# Mutating a minibinder against mycobacterial LppE

The target is the lipoprotein LppE from Mycobacterium.

Target sequence: MSNRVGLVAAAALVISSSAACSSEALAERAAGTLPPGSAQVAIDGNTRPVMQSVRCAPPERHLSTISAGNDASGLTVMVSNAGKLTVEFVRIRNLDGFSGDYNQGLAGNDATVVLNDSTYQIAGVAVGYGSKSPEPTKTPFTIKVSC

Starting binder sequence: NQLKNYIKEKLKMAIDAIIEDIYYFLENNPDGDEEDLKDLIETIIIIIIQTILQIIKEIKLYFQ

Folding the sequences together gives this model.
């Protein structure tokens, strides 16, 4: 028992309370999930920092729209549950200098989507530009987003 | 309104794809090879047709 350390721990508890909050936030998240209102994108295998400006429009019938970031630098995803959960499109704008689109009807291979807990996990290939490419590229992406 | 958003975004993506293909063709075919021009036109037509078909499908689903 740490009761003798408890007298010193009273002062240390004040100091370490922020560390405990950080540890509990990590412990509350299952692997591969994100806190509500956050998103994480990887472009060409390069994982970006977590984004906090997620907006989830109310679903209408089978369609749901999820956005992160802003018009200048961000993404928009629409998913459908008319049957299986599917990705209808992904629009990526200026993330690490990359801008590109996944369009379900024009893509060779469909993007995948899984809903794990409250986190959408999306993987696919977007067609677009990096900052130095003179021609469009097929660039793999992943998106994790939780409303 | 998700159907309006679907239509708007699909049209934007189609227009962006067409413009991208045109600029790519101009950059890589300065002499105007007729066979490459035919391929560009066919690709543009496919983009338009596929976009229209997807929109029609979603409109049908909206009324079911």
């Amino acid at each position: 028992m740490s009761n003798r350390v408890g007298l010193v721990a009273a002062a240390a508890l004040v100091i370490s309370s922020s560390a405990a909050c950080s540890s509990e936030a990590l412990a509350e998240r299952a692997a591969g999930t994100l806190p509500p209102g956050s998103a994480q994108v990887a472009i060409d295998g390069n994982t970006r920092p977590v984004m906090q400006s997620v907006r989830c429009a109310p679903p209408e019938r089978h369609l749901s729209t999820i956005s992160a970031g802003n018009d200048a630098s961000g993404l928009t995803v629409m998913v459908s549950n008319a049957g299986k959960l599917t990705v209808e499109f992904v629009r990526i704008r200026n993330l690490d200098g990359f801008s590109g689109d996944y369009n379900q009807g024009l893509a060779g291979n469909d993007a995948t989507v899984v809903l794990n807990d409250s986190t959408y996990q999306i993987a696919g290939v977007a067609v677009g530009y990096g900052s130095k490419s003179p021609e469009p590229t097929k660039t793999p992406f992943t998106i994790k987003v939780s409303c | 309104n998700q159907l309006k958003n679907y239509i708007k975004e699909k049209l934007k993506m189609a227009i962006d794809a067409i413009i991208e293909d045109i600029y790519y063709f101009l950059e890589n075919n300065p002499d105007g090879d007729e066979e490459d021009l035919k391929d560009l036109i066919e690709t543009i037509i496919i983009i338009i047709i596929q976009t229209i078909l997807q929109i029609i499908k979603e409109i049908k689903l909206y009324f079911q």

All structures and binding outcomes described here come from computation, not from experiment.

## Candidate 1: Q54R

Binder Q54, in helix 2, rests against target G105. With arginine here, the candidate is expected to be a weaker binder than the starting sequence, which remains the parent sequence. The model cannot place R54 reliably, so contacts offer no explanation.

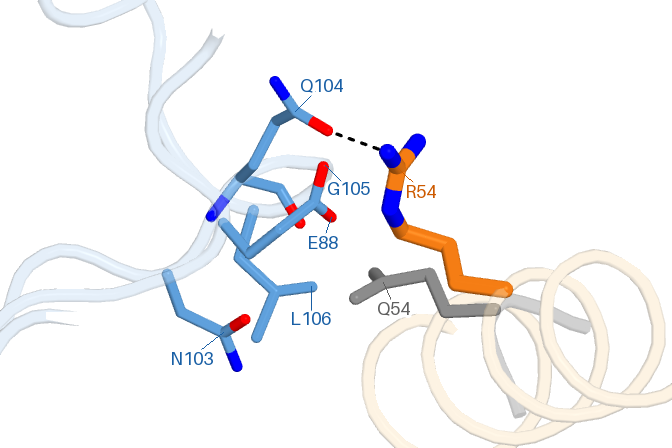
Q54R, with the old side chain in gray, the new one in orange, and target E88 and N103 to L106 in blue. Only one of the repeated predictions is pictured each time, with dashes for its possible hydrogen bonds; the discussion ignores those that don't recur across predictions.

## Candidate 2: Q50K

One turn earlier, binder Q50 lies against target L106. The lysine variant is expected to be a stronger binder and becomes the parent sequence.

K50 still meets L106, and its longer hydrocarbon stem may suit the leucine better. The only added contact, between like-charged binder E27 and target E135, does not explain the gain.

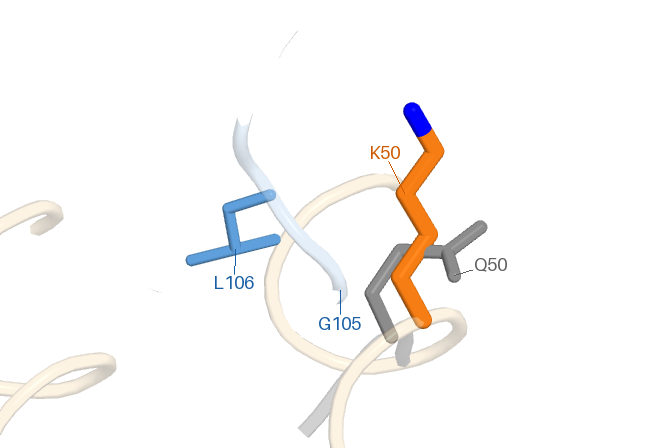
Q50K beside target G105 and L106.

## Candidate 3: E9F

In helix 1, binder E9 touches target F89 and forms a salt bridge with target R91. Phenylalanine is expected to make a stronger binder, and E9F is carried forward.

F9 lies across the target strand residues T76, F89 and R91, while binder D16 picks up a salt bridge to R91. Binder N5 loses its contacts, and binder E20 its hydrogen bond to target Y129. Nonpolar packing around F89 probably outweighs these losses.

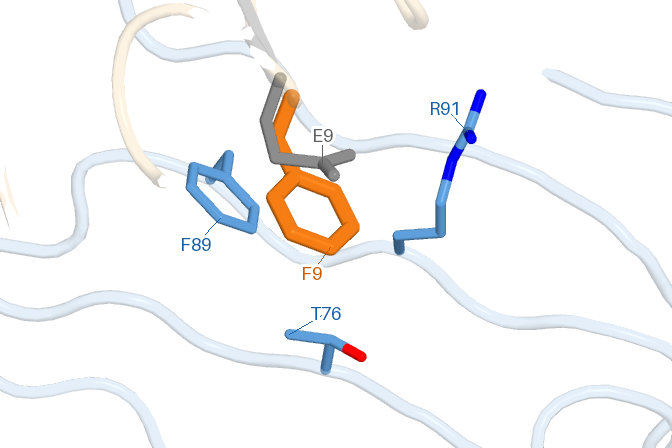
E9F with target T76, F89 and R91.

## Candidate 4: F9I

Isoleucine replaces the binder ring that covers target T76, F89 and R91. Predicted binding is about the same, so F9 stays.

I9 reaches only F89, while binder N5 regains its contacts. This suggests that a substantial hydrophobic side chain serves here without having to be aromatic.

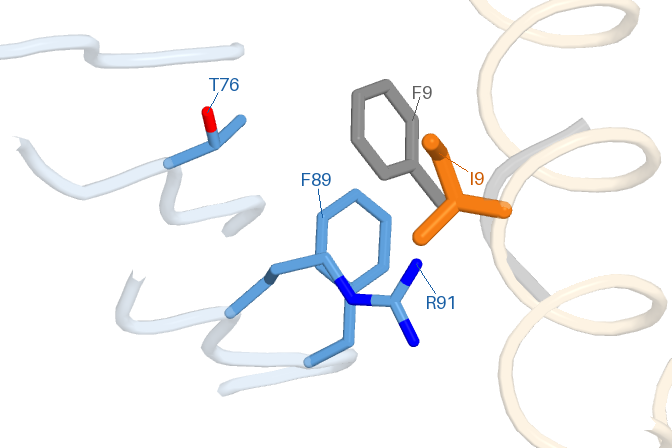
F9I with target T76, F89 and R91.

## Candidate 5: K12E, E20M and I46Y

Binder K12 grazes target R91, binder E20 leans on target Y129, and binder I46 has no lasting target contact. Mutated together, they yield what is expected to be a stronger binder, and all three mutations enter the parent sequence.

E12 forms a salt bridge with R91, replacing a like charge with an opposite one. M20 spreads over target V127, Y129 and P136, a largely nonpolar patch suited to methionine. Y46 only brushes target G105 and L106, and binder Q54 gains a hydrogen bond to target Q104. Charge and packing may both help, but no mutation can be credited alone.

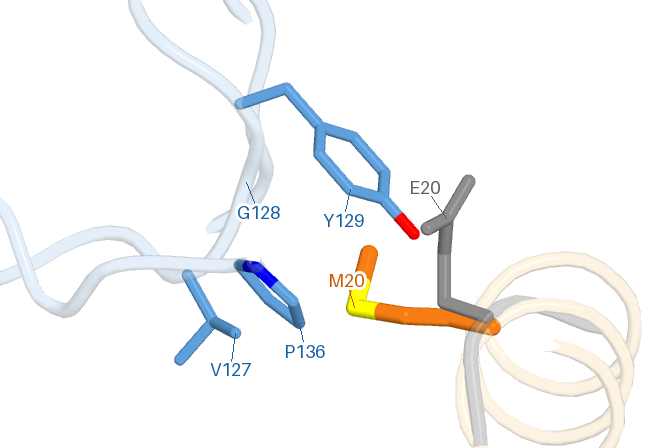
E20M with target V127, G128, Y129 and P136.

## Candidate 6: N1Y, E12W and Y24K

Binder N1 lightly touches target E60, binder E12 pairs with target R91, and binder Y24 has no stable partner. This combination is expected to be a much weaker binder and is discarded.

Y1 hydrogen-bonds to E60 through its backbone, W12 lies against R91 without a salt bridge, and K24 stays unengaged. Tryptophan's bulk or the lost charge pairing might contribute, but the effects cannot be separated.

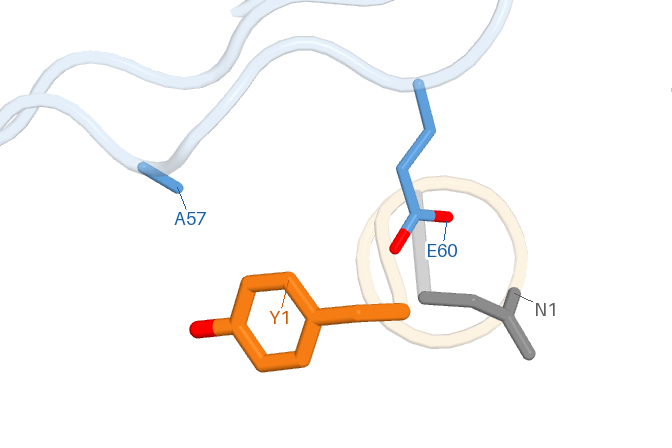
N1Y near target A57 and E60.

## Candidate 7: E12L, Y46L and Y62F

These mutations alter binder E12, paired with target R91; binder Y46, at the fringe of target G105 and L106; and binder Y62, which contacts target E60 and R61. The candidate is expected to bind about as well as the parent sequence, which is retained.

L12 scarcely reaches R91, and L46 makes no regular contact. F62 loses tyrosine's hydrogen bond to E60 but extends its packing to target H62 and L63. Either the position 12 salt bridge is dispensable or the other changes compensate.

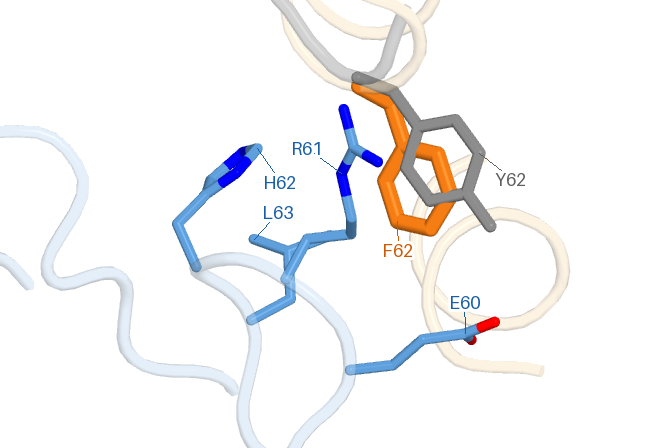
Y62F with target E60, R61, H62 and L63.

## Candidate 8: Q54R

In the current parent sequence, binder Q54 hydrogen-bonds to target Q104 and touches target G105. Arginine leaves expected binding essentially unchanged and is not adopted.

R54 keeps the bond to Q104 and adds a salt bridge to target E88, without evident benefit. The same mutation was unfavorable in candidate 1, so its effect appears to depend on the surrounding sequence.

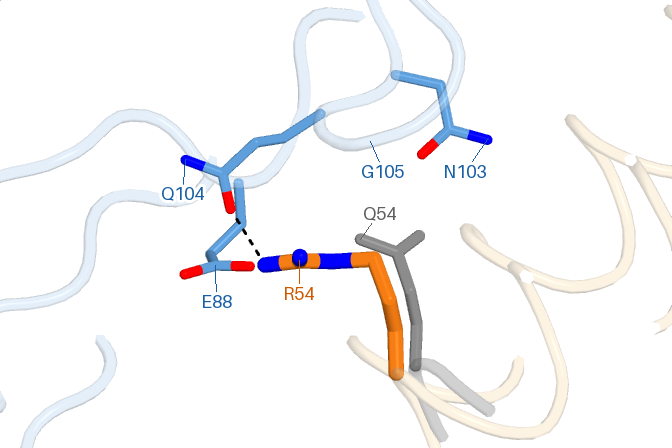
Q54R with target E88, N103, Q104 and G105.

## Candidate 9: E12D, M13I and D16E

Binder E12 pairs with target R91, binder M13 sits among target F89, R91, D101 and N103, and binder D16 bridges target R91 and R93. The triple mutant is expected to be neither a stronger nor a weaker binder, and the parent sequence stands.

D12 hardly reaches R91, I13 loses R91 but keeps its other neighbors, and E16 bridges only R91. New hydrogen bonds from binder K10 and Q54 to the backbone of target Q104 may offset these losses.

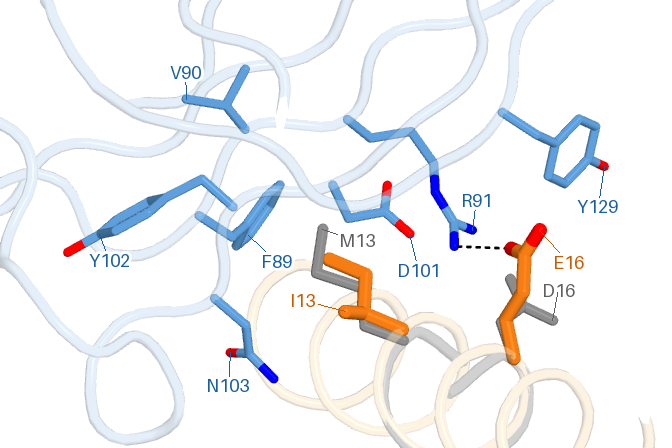
M13I and D16E with target residues including F89, R91, D101 and N103.

## Candidate 10: K10R

Binder K10 donates hydrogen bonds to target N103 and the backbone of target E88. With arginine in its place, the design is expected to be a much weaker binder, so lysine is kept.

R10 preserves those bonds and even adds a salt bridge to E88. However, binder M13, D16 and Q54 lose interactions with target R91, R93 and Q104, respectively. The larger guanidinium group may unsettle the wider interface, although similar losses are tolerated in other candidates and do not fully explain the drop.

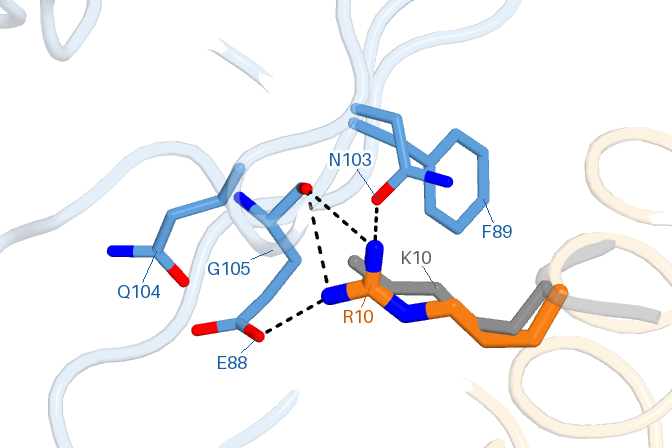
K10R with target E88, F89 and N103 to G105.

## Candidate 11: F63Y

Binder F63, near the end of helix 2, has no persistent target contact. Tyrosine is expected to give a comparable binder and is not carried forward. Y63 also stays off the target, and the salt bridge from binder D16 to target R93 disappears at no apparent cost.

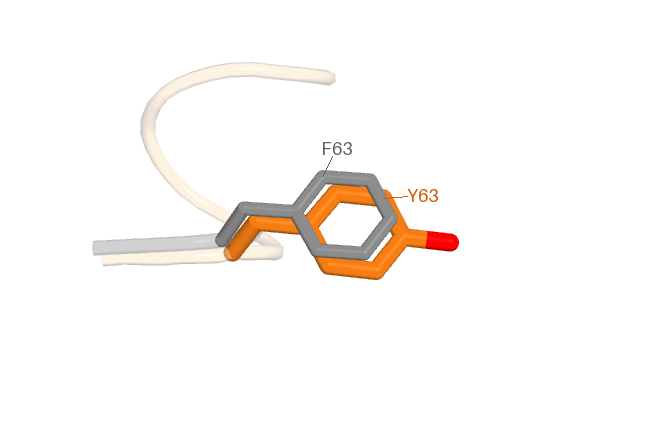
F63Y, with no target residue near enough to draw.

## Candidate 12: M13F

Binder M13 nestles against target F89, R91, D101 and N103. The phenylalanine variant is expected to be a far weaker binder, and methionine stays.

F13 has the same neighbors, but binder D16 loses its salt bridges to both target R91 and R93. A rigid ring probably fits poorly in a space that accepts flexible methionine or, in candidate 9, the smaller isoleucine.

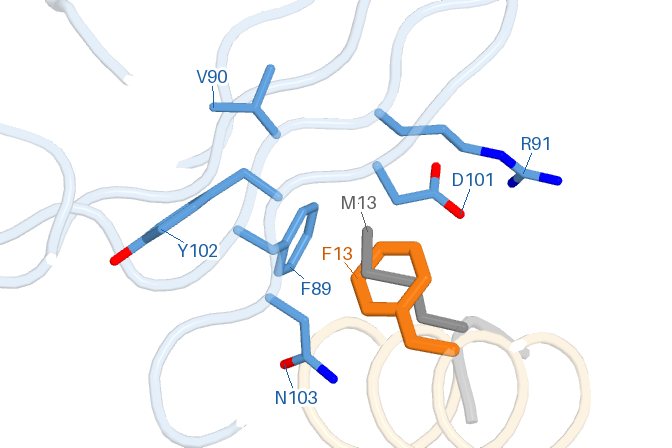
M13F with target F89 to R91 and D101 to N103.

## Candidate 13: N28Y

Binder N28, late in helix 1, does not regularly meet the target. Predicted binding holds level with tyrosine, and the parent sequence is unchanged. Y28 hydrogen-bonds to target E135, but such a peripheral bond may do little more than replace one with water.

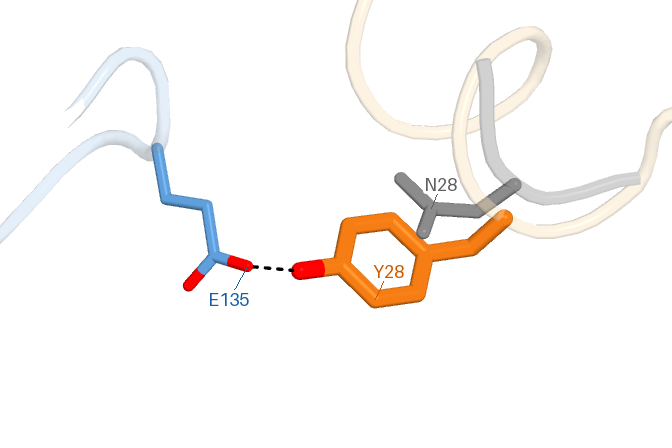
N28Y beside target E135.

## Candidate 14: F9A, K10F and L61F

Binder F9 covers target T76, F89 and R91, binder K10 bonds to target E88 and N103, and binder L61 touches target H62. Changing all three is expected to produce a much weaker binder, and none of the mutations is kept.

The new residues cannot be positioned with confidence. Alanine offers little packing surface and a phenyl ring cannot supply lysine's hydrogen bonds, but these are only plausible causes.

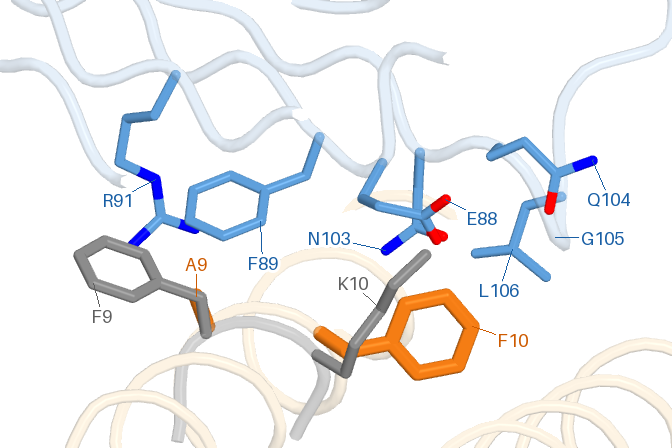
K10F and F9A with target residues including E88, F89, R91 and N103.

## Candidate 15: D31E

Binder D31 sits in the loop between the helices, without a consistent target partner. The glutamate variant is expected to be a similar binder, so D31 remains. E31 retains the charge and likewise finds no partner, which probably explains the result.

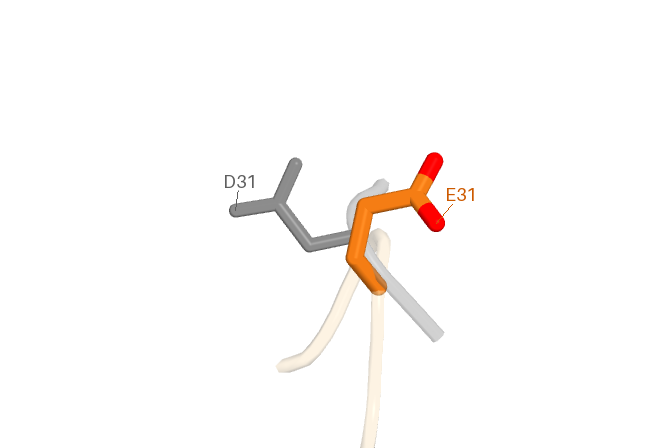
D31E, with no target residue within drawing range.

## Candidate 16: Y6F

Binder Y6 lies against target M78 and E88. Removing its hydroxyl makes little difference to expected binding, and the parent sequence keeps tyrosine. F6 touches the same residues, suggesting that the ring supplies the useful contact.

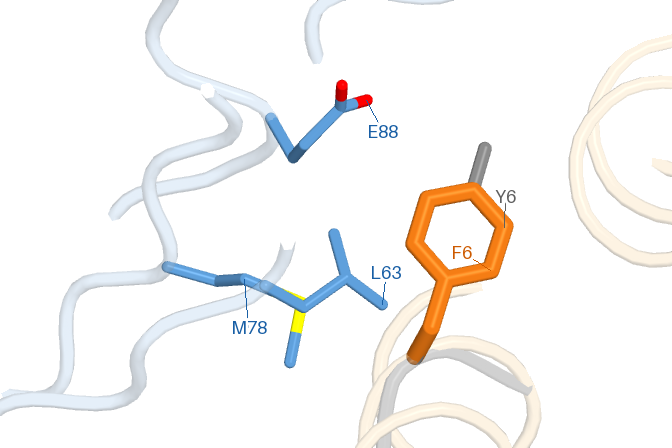
Y6F with target L63, M78 and E88.

## What LppE wants from a binder

The best design is candidate 5, which carries E9F, K12E, E20M, I46Y and Q50K. It is expected to be a much stronger binder than the starting sequence, and its interface is predicted with confidence.

Final binder sequence: NQLKNYIKFKLEMAIDAIIMDIYYFLENNPDGDEEDLKDLIETIIYIIIKTILQIIKEIKLYFQ

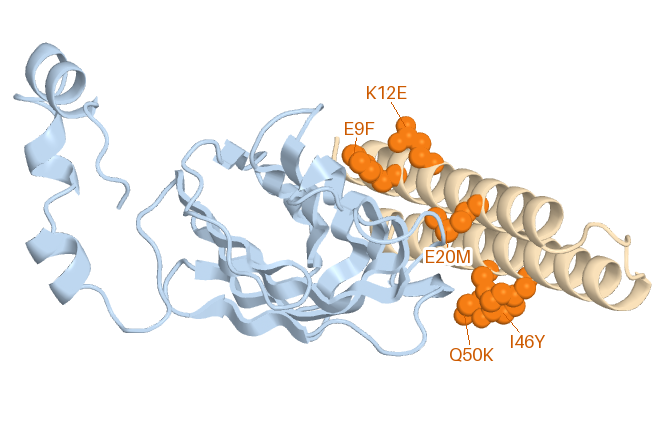
The final complex, with the target in pale blue, the binder in pale orange and side chains that differ from the start as orange spheres.

The predictions favor a helix 1 that lays nonpolar side chains across the target's strands: an aromatic ring at binder position 6 against target M78, phenylalanine or isoleucine at 9 against target F89, and methionine at 13. They also favor lysine at 10, bonded to target N103 and the E88 backbone. Acidic residues at 12 and 16 complement target R91, and methionine at 20 covers target V127, Y129 and P136, although these contributions are not isolated.

On helix 2, the predictions favor lysine over glutamine at 50, beside target L106. Binder E58, L61 and Y62, along with Q2 from helix 1, engage the target loop around E60 to H62.

The changes to avoid are arginine at 10, phenylalanine at 13, and the combinations N1Y/E12W/Y24K and F9A/K10F/L61F. Added polar contacts at 28 or 54 and conservative changes at 31 or 63 bring no predicted gain.